Interviewer: The target is an anti-sigma factor antagonist from Nonomuraea: MSVVNTVPSGEATTTVPPGRATTAARTVVHLSGDVDIFTTARLRRRLINTLTASTGLLVLDLSRVTFCGSGGLGVLIGVQSRAKALGITLALTSLPPHMTRLLRISGLDHRFPIVA

The starting nanobody, numbered sequentially, is: QVQLQESGGGLVQAGGSLRLSCAASERILRFNAMGWFRQGPGKEREFAAAIFWSSGSTYYADSVKGRFTISRDNDKNTVYLQMNSLKPDDTAVYYCAAGFFPSPSRASLPSQYLYWGQGTQVTVSS

Modelled complex:
């Protein structure tokens, strides 16, 4: 089932965290494709809903993101603000080089925790 | 910290002209688009004009087309909005913004812009 409603668009899938571990429980959302505003309203709602079901850490896996511009960054910032209000840490993982560069040029290279 | 700084706002009579300026920091040069947006009392922020750095292409909202001109100074990190034939409906806080997106079709969307100035008030009296 695709969450994509327009071309190009961002997609998100949620992996249920494994059972109990020695590290904090985490929810992983796998983003793919073009993260931009036409799909980001749907993406934002999905991420907000995922936050309300999360237990302390939401991790965004960016490994399959093909494009993210300033619109997509705006969604990530907004979701992080909502996560903070709920006591949830929003972290990133598996950044492609173009995402690392985008964060750096945008002045956000230290904004989000990066986890393994 | 990256900053965008608007100037040139003020009070003007209908039919008059103003030129707004937006000074941009070096970080903004890495972004591909600059835009002007405005927010009137009780309204949502709406698109006025945008310019793309590399192509120099410009885009305008229908409500300002023919009256407003966006331009840039290649030697300075500055974008201008020349506003002619001003109407009371143009009264708003005007914001400059910087964004990075792949096509002009996104230029009219405020959510596509990451950095925003503080705004400058333009008041057009009748």
């Amino acid at each position: 089932m695709s969450v994509v409603n327009t071309v190009p668009s961002g997609e998100a899938t949620t992996t249920v965290p494994p059972g109990r571990a020695t590290t904090a429980a985490r929810t992983v959302v796998h983003l793919s494709g073009d993260v931009d505003i036409f799909t980001t309203a749907r993406l934002r709602r999905r991420l907000i809903n995922t936050l309300t079901a999360s237990t302390g850490l939401l991790v965004l896996d960016l490994s399959r993101v093909t494009f993210c511009g300033s619109g997509g960054l705006g969604v990530l910032i907004g979701v992080q603000s909502r996560a903070k209000a709920l006591g949830i840490t929003l972290a990133l993982t598996s950044l492609p080089p173009h995402m690392t560069r985008l964060l750096r040029i945008s002045g956000l290279d230290h904004r989000f925790p990066i986890v393994a | 910290q990256v900053q965008l700084q608007e100037s040139g706002g003020g009070l003007v009579q209908a039919g008059g002209s103003l030129r707004l300026s937006c000074a941009a920091s070096e970080r903004i040069l890495r972004f591909n688009a600059m835009g002007w947006f405005r927010q009137g009392p009780g309204k949502e922020r709406e698109f006025a004009a945008a310019i793309f750095w590399s192509s120099g292409s410009t885009y305008y909202a229908d409500s300002v087309k023919g009256r407003f001109t966006i331009s840039r100074d290649n030697d300075k990190n500055t974008v201008y909005l020349q506003m002619n034939s001003l109407k009371p409906d143009d009264t708003a806080v005007y914001y400059c913004a910087a964004g990075f997106f792949p096509s002009p079709s996104r230029a009219s969307l405020p959510s596509q812009y990451l950095y925003w100035g503080q705004g400058t008030q333009v008041t057009v009296s009748s």

Every structure and binding change here is computed by a model, not measured.

In which direction does F31->M + L109->F push predicted binding?

Designer: Neither way; it stays about level. In the binder's CDR1, F31 rests against target S106, and the flexible methionine also reaches I105. In CDR3, L109 has no lasting contact, whereas phenylalanine meets target I37. Binder F100 picks up target I105 too. These added hydrophobic contacts bring no clear gain, so the starting design remains the baseline.

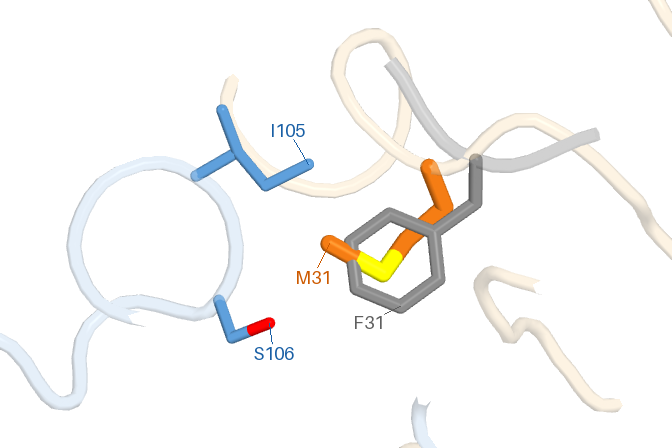
F31->M beside target I105 and S106, with the old side chain gray, the new one orange and target residues blue. Dashes in these pictures mark polar contacts in a single prediction; a bond that most other predictions lack is treated as absent in the text.

Interviewer: I'm tempted to drop R27->M + P102->R from the panel. Would that mean missing a better binder?

Designer: No, drop it; predicted binding declines. R27, in CDR1, hydrogen-bonds to the backbone of target R104 and leans on I105, while P102, in CDR3, sits against target F67. Methionine cannot supply that hydrogen bond, and arginine lacks proline's rigidity. The variant has no reliable placement, so either could be responsible.

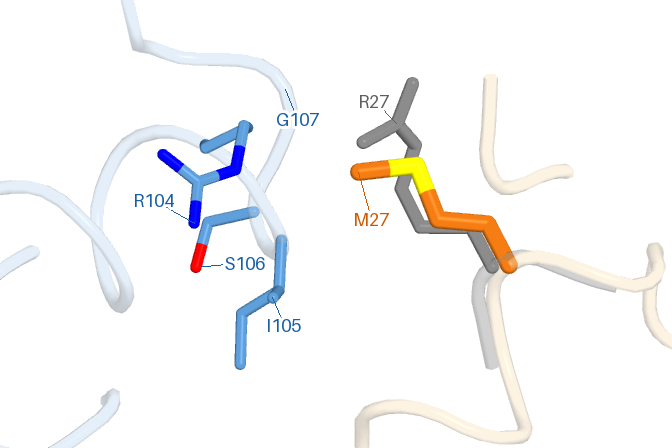
R27->M overlaid on the baseline pose, near target R104 and I105.

Interviewer: Is the F100->I + F101->V + R106->G + Y113->T variant expected to bind worse?

Designer: Yes, worse. In CDR3, F100 lies against target F67 and hydrogen-bonds through its backbone to S70. R106 forms salt bridges with target D34 and D36, while F101 and Y113 only graze the surface. Removing the aromatic rings and the charge together may strip away too much support, though the model cannot settle on a complex to show it.

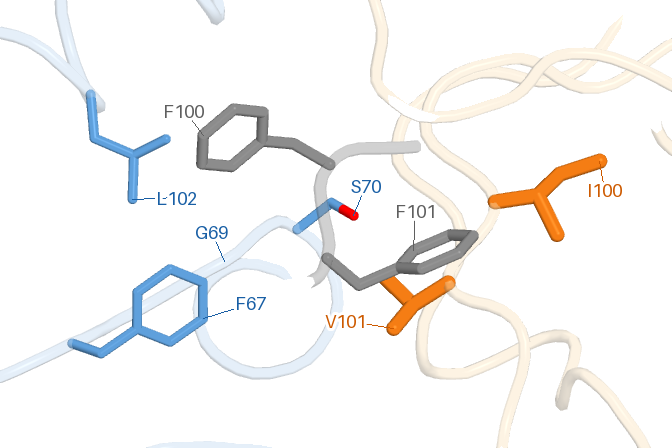
F100->I + F101->V overlaid on the baseline pose, near target F67 and S70.

Interviewer: How does G99->A + P102->L + L114->I + Y115->K alter recognition of the target?

Designer: Predicted recognition worsens, and the docking becomes uncertain. In the baseline's CDR3, G99 skims target S70, L114 rests on it, and P102 meets F67. Y115 lies against target S106 and hydrogen-bonds to its backbone. Lysine trades that ring for a flexible, charged chain, and replacing glycine and proline may reshape the loop.

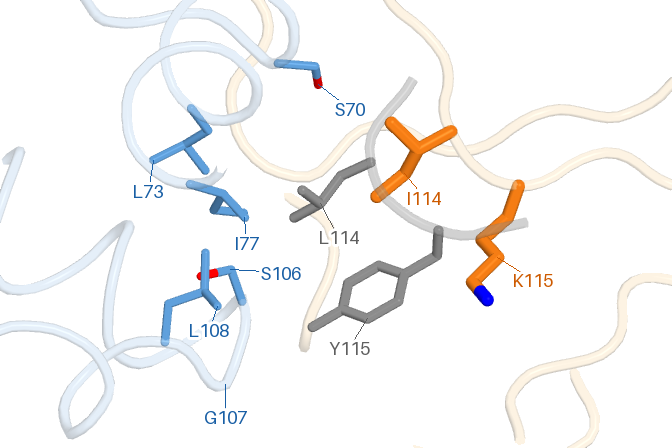
L114->I + Y115->K near target S70, L73 and S106.

Interviewer: Is the effect of R106->D + S111->H on predicted affinity positive, negative or null?

Designer: Negative. Aspartate replaces the arginine that pairs with target D34 and D36, while histidine enlarges a CDR3 serine that just brushes target G71. Losing the salt bridges could be costly in this setting, but with no dependable pose I can't separate the two substitutions.

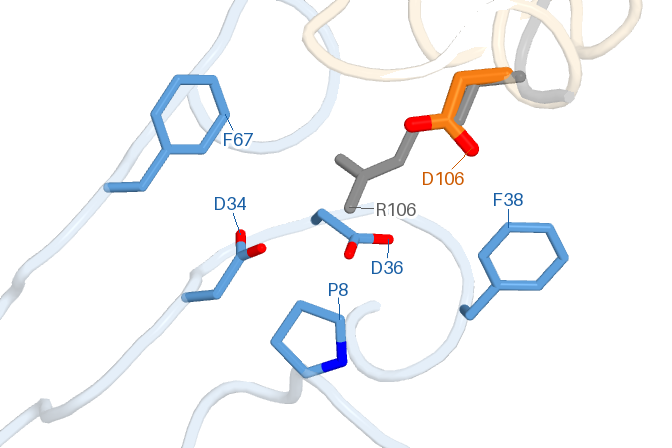
R106->D overlaid on the baseline pose, near target D34 and D36.

Interviewer: Which way does G99->S + F100->I + Q112->D + L114->R move predicted binding?

Designer: Downward. All these CDR3 positions border target S70, with F100 and Q112 hydrogen-bonding to it through their backbones. Such bonds can survive a side-chain swap, but only if the loop keeps its shape. Losing the ring against target F67 and adding charges nearby may disturb that shape, and no convincing pose emerges.

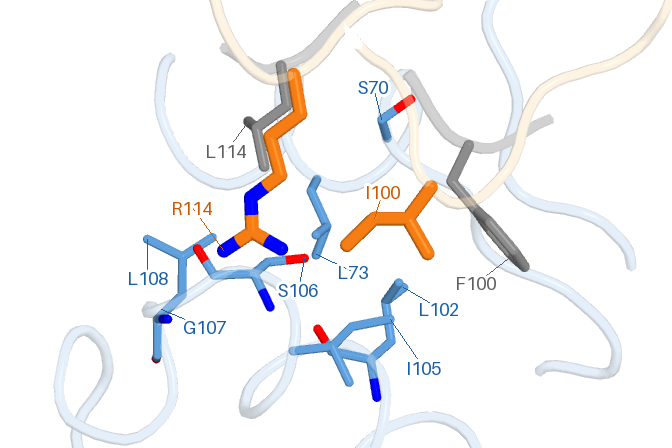
F100->I + L114->R overlaid on the baseline pose, near target S70, L73 and I105.

Interviewer: Would dropping R106->D + L109->F cost me a better binder?

Designer: No, it is predicted to bind worse, and its position on the target is unresolved. Phenylalanine at 109 reached target I37 in the first round, but here it evidently doesn't offset giving up the salt bridges to D34 and D36. The baseline is still the starting design.

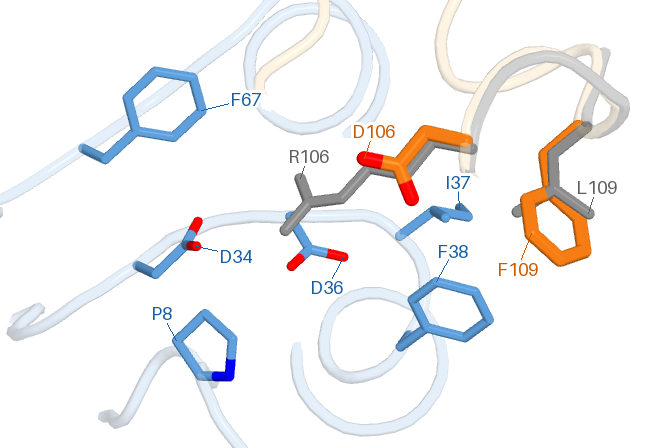
R106->D + L109->F overlaid on the baseline pose, near target D34, D36 and I37.

Interviewer: Should I expect R27->F + Q112->N to bind worse?

Designer: Yes, worse. Phenylalanine cannot reproduce R27's hydrogen bond to the backbone of target R104. Asparagine keeps Q112's amide but shortens its reach, beside the backbone link to target S70. Either might matter, and the modelled complex is too uncertain to say which.

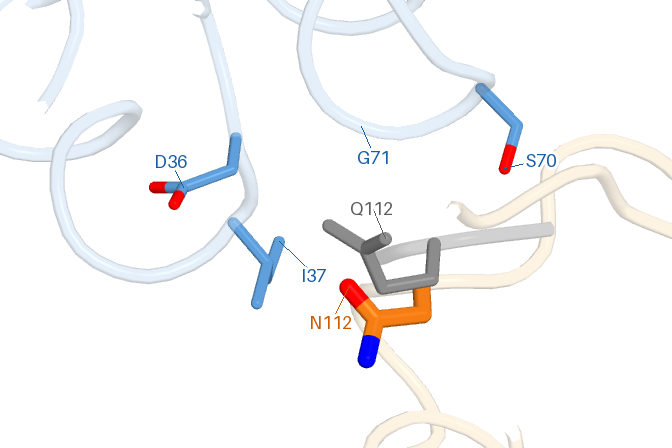
Q112->N near target I37, S70 and G71.

Interviewer: What does R27->S + F100->N + R106->Y + Y115->L do to recognition?

Designer: Its predicted strength is about unchanged, but the binder docks differently. N100 now sits against target V115 and shares a backbone hydrogen bond with A116, while Y106 meets target I114. Binder S27 and L115 find no stable partners. With the original anchors replaced, the nanobody seems to settle for the target's C-terminal end. Nothing is carried forward.

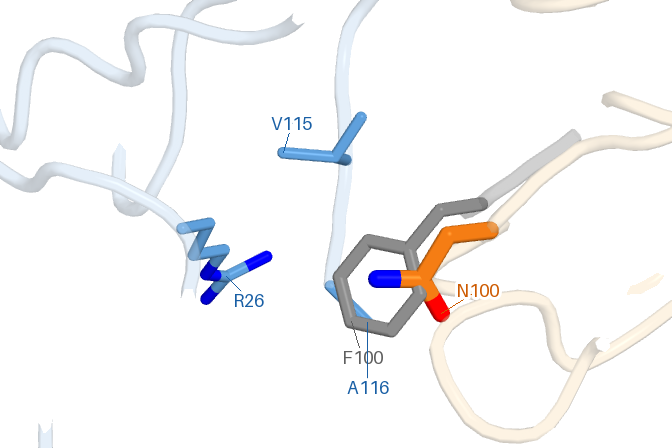
F100->N, with the old binder overlaid on the new pose, near target V115 and A116.

Interviewer: For R30->T + F101->Y, is the predicted effect on affinity positive, negative or null?

Designer: Negative. R30, in CDR1, sits near the like-charged target R101, so removing it might seem helpful. But it also leans on target I105, which the shorter threonine may not reach. Tyrosine adds a hydroxyl where F101 grazes target F67 and S70. Without a trustworthy pose, the cause stays open.

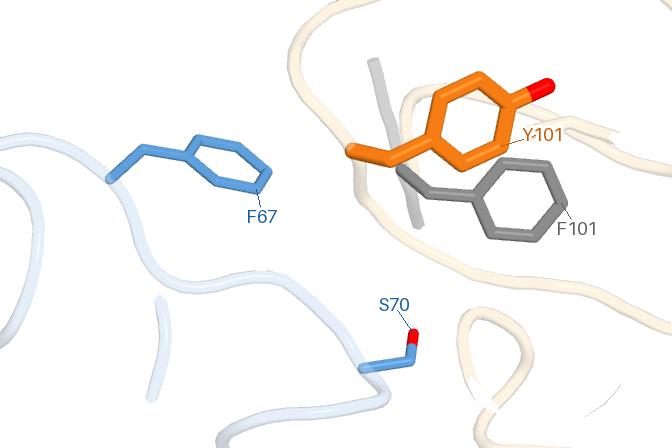
F101->Y near target F67 and S70.

Interviewer: In which direction does F31->M + R106->D + L109->F + Y115->F push predicted binding?

Designer: Sharply upward, and this becomes the baseline. D106 gives up the salt bridges but nestles against target I37 and hydrogen-bonds to its backbone, a suitable partner for a carboxylate. F109 also covers I37. M31 shifts from target S106 to I105, and F115 stays against S106 without tyrosine's hydrogen bond. The unchanged binder Q112 gains hydrogen bonds to the backbones of target I37 and G71.

R106->D + L109->F fared worse on its own, and F31->M + L109->F was level. I infer that the combination lets CDR3 settle around I37; no single substitution earns the credit.

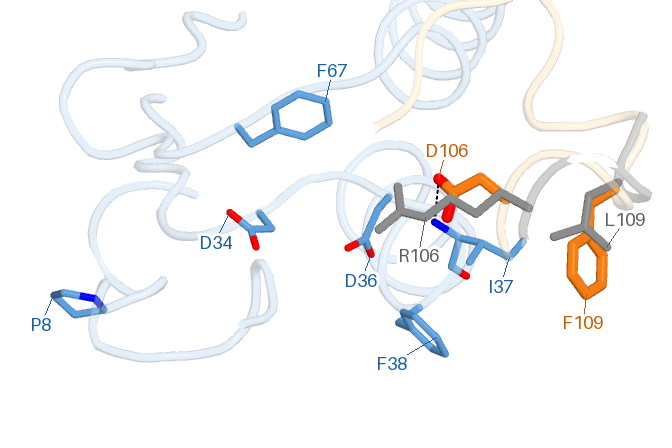
R106->D + L109->F near target D36, I37 and F38.

Interviewer: If I drop P102->R + S111->H, am I missing a better binder?

Designer: Yes, keep it; predicted binding is far better, and both substitutions join the baseline. R102 retains proline's contact with target F67 and adds a salt bridge to D34. S111 brushed target I37 and G71, while histidine only brushes G71.

The salt bridge is the likelier explanation, although it isn't tested alone. Both substitutions appeared earlier in losing variants, so context seems to matter. With arginine gone from binder position 106, target D34 may be free for a new partner.

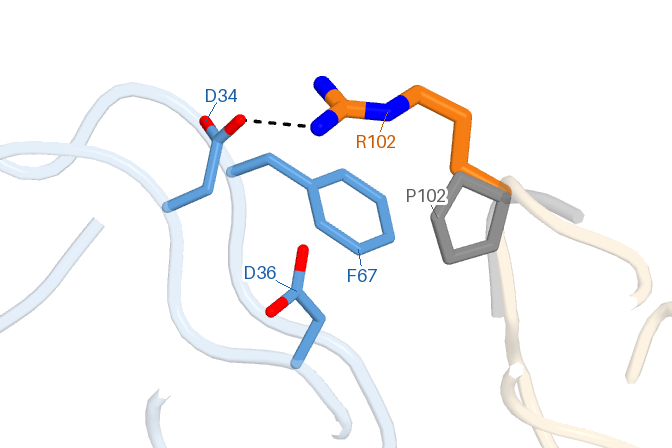
P102->R near target D34, D36 and F67.

Interviewer: Is R102->L + L114->F going to bind worse in the model?

Designer: Yes, far worse. Leucine at 102 cannot keep the salt bridge to target D34. Binder L114 lightly borders target S70, L73, I77, S106 and L108, a partly hydrophobic patch that looks inviting, but a rigid ring may crowd it. No reliable pose remains to distinguish these explanations.

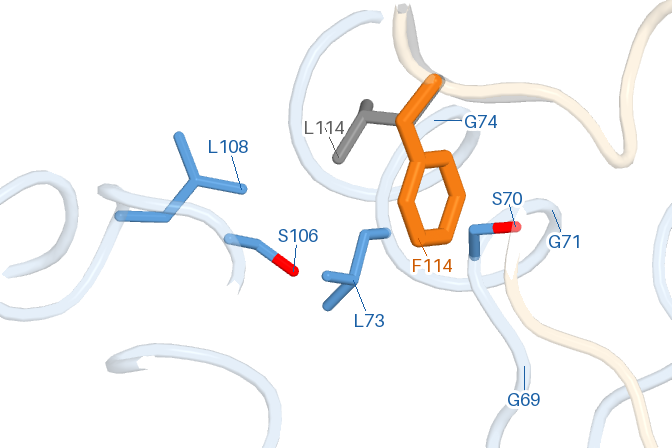
L114->F overlaid on the baseline pose, near target S70, L73 and L108.

Interviewer: How does R27->Q + R30->K + D106->E + L114->T alter recognition?

Designer: Predicted recognition worsens greatly, with no clear docking. In this baseline, R27 rests on target G107 and R30 on I105, and both lose their guanidinium groups. Glutamate lengthens the side chain that hydrogen-bonds to target I37's backbone, and threonine makes position 114 smaller and more polar. Even fairly conservative swaps may upset a close fit when combined.

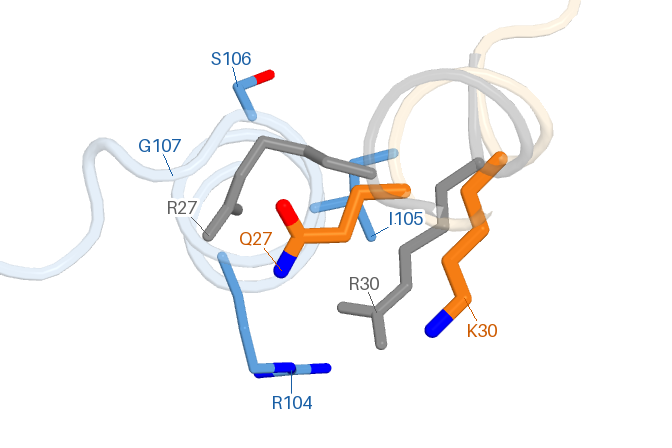
R27->Q + R30->K overlaid on the baseline pose, near target I105 and G107.

Interviewer: And is S105->D + Y113->N positive, negative or null for predicted affinity?

Designer: Strongly negative. Binder S105, in CDR3, sits against target F38, where a charge may be unwelcome, especially next to the binder's own D106. Y113 only skims target S70, though its ring might support the loop. The variant cannot be placed with confidence, so both ideas are tentative.

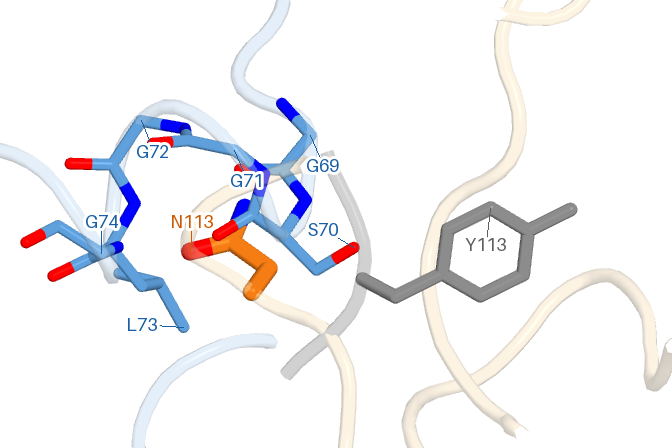
Y113->N overlaid on the baseline pose, near target S70 and G71.

Interviewer: Which design comes out best overall?

Designer: The one carrying F31->M + P102->R + R106->D + L109->F + S111->H + Y115->F. It is predicted to bind far better than the start, with a confidently modelled interface.

Its sequence is: QVQLQESGGGLVQAGGSLRLSCAASERILRMNAMGWFRQGPGKEREFAAAIFWSSGSTYYADSVKGRFTISRDNDKNTVYLQMNSLKPDDTAVYYCAAGFFRSPSDASFPHQYLFWGQGTQVTVSS

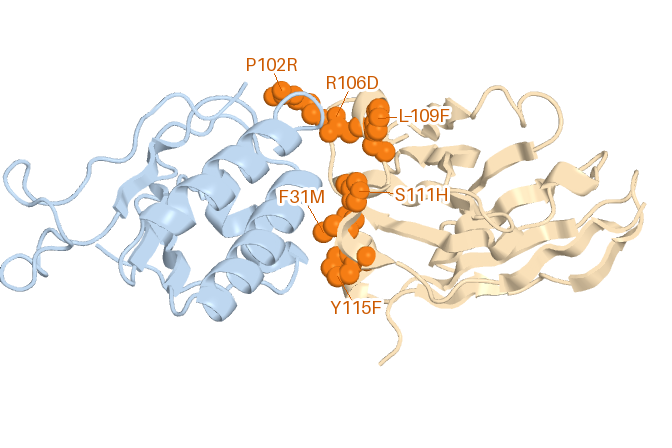
The final complex, with the target pale blue, the binder pale orange and side chains that differ from the start as orange spheres.

Interviewer: What does this target want from a binder?

Designer: The predictions favor a CDR3 that combines hydrophobic cover with well-placed polar bonds. Aromatic F100 lies against target F67, L102 and I105 while its backbone holds S70. Positively charged R102 pairs with target D34. Short, acidic D106 and aromatic F109 gather around target I37, and small, neutral S105 meets F38. Q112 offers an amide near target I37 and T40, and backbone bonds to S70 and G71.

Along the target's 105–107 stretch, they favor the long side chains of binder R27, R30 and M31, plus the ring of F115.

They argue against stripping CDR3's rings, adding charge beside target F38, replacing L114, or removing the partner for target D34 without the supporting changes around I37. Those cautions come from combined substitutions, and the same residue can fare very differently with different neighbours.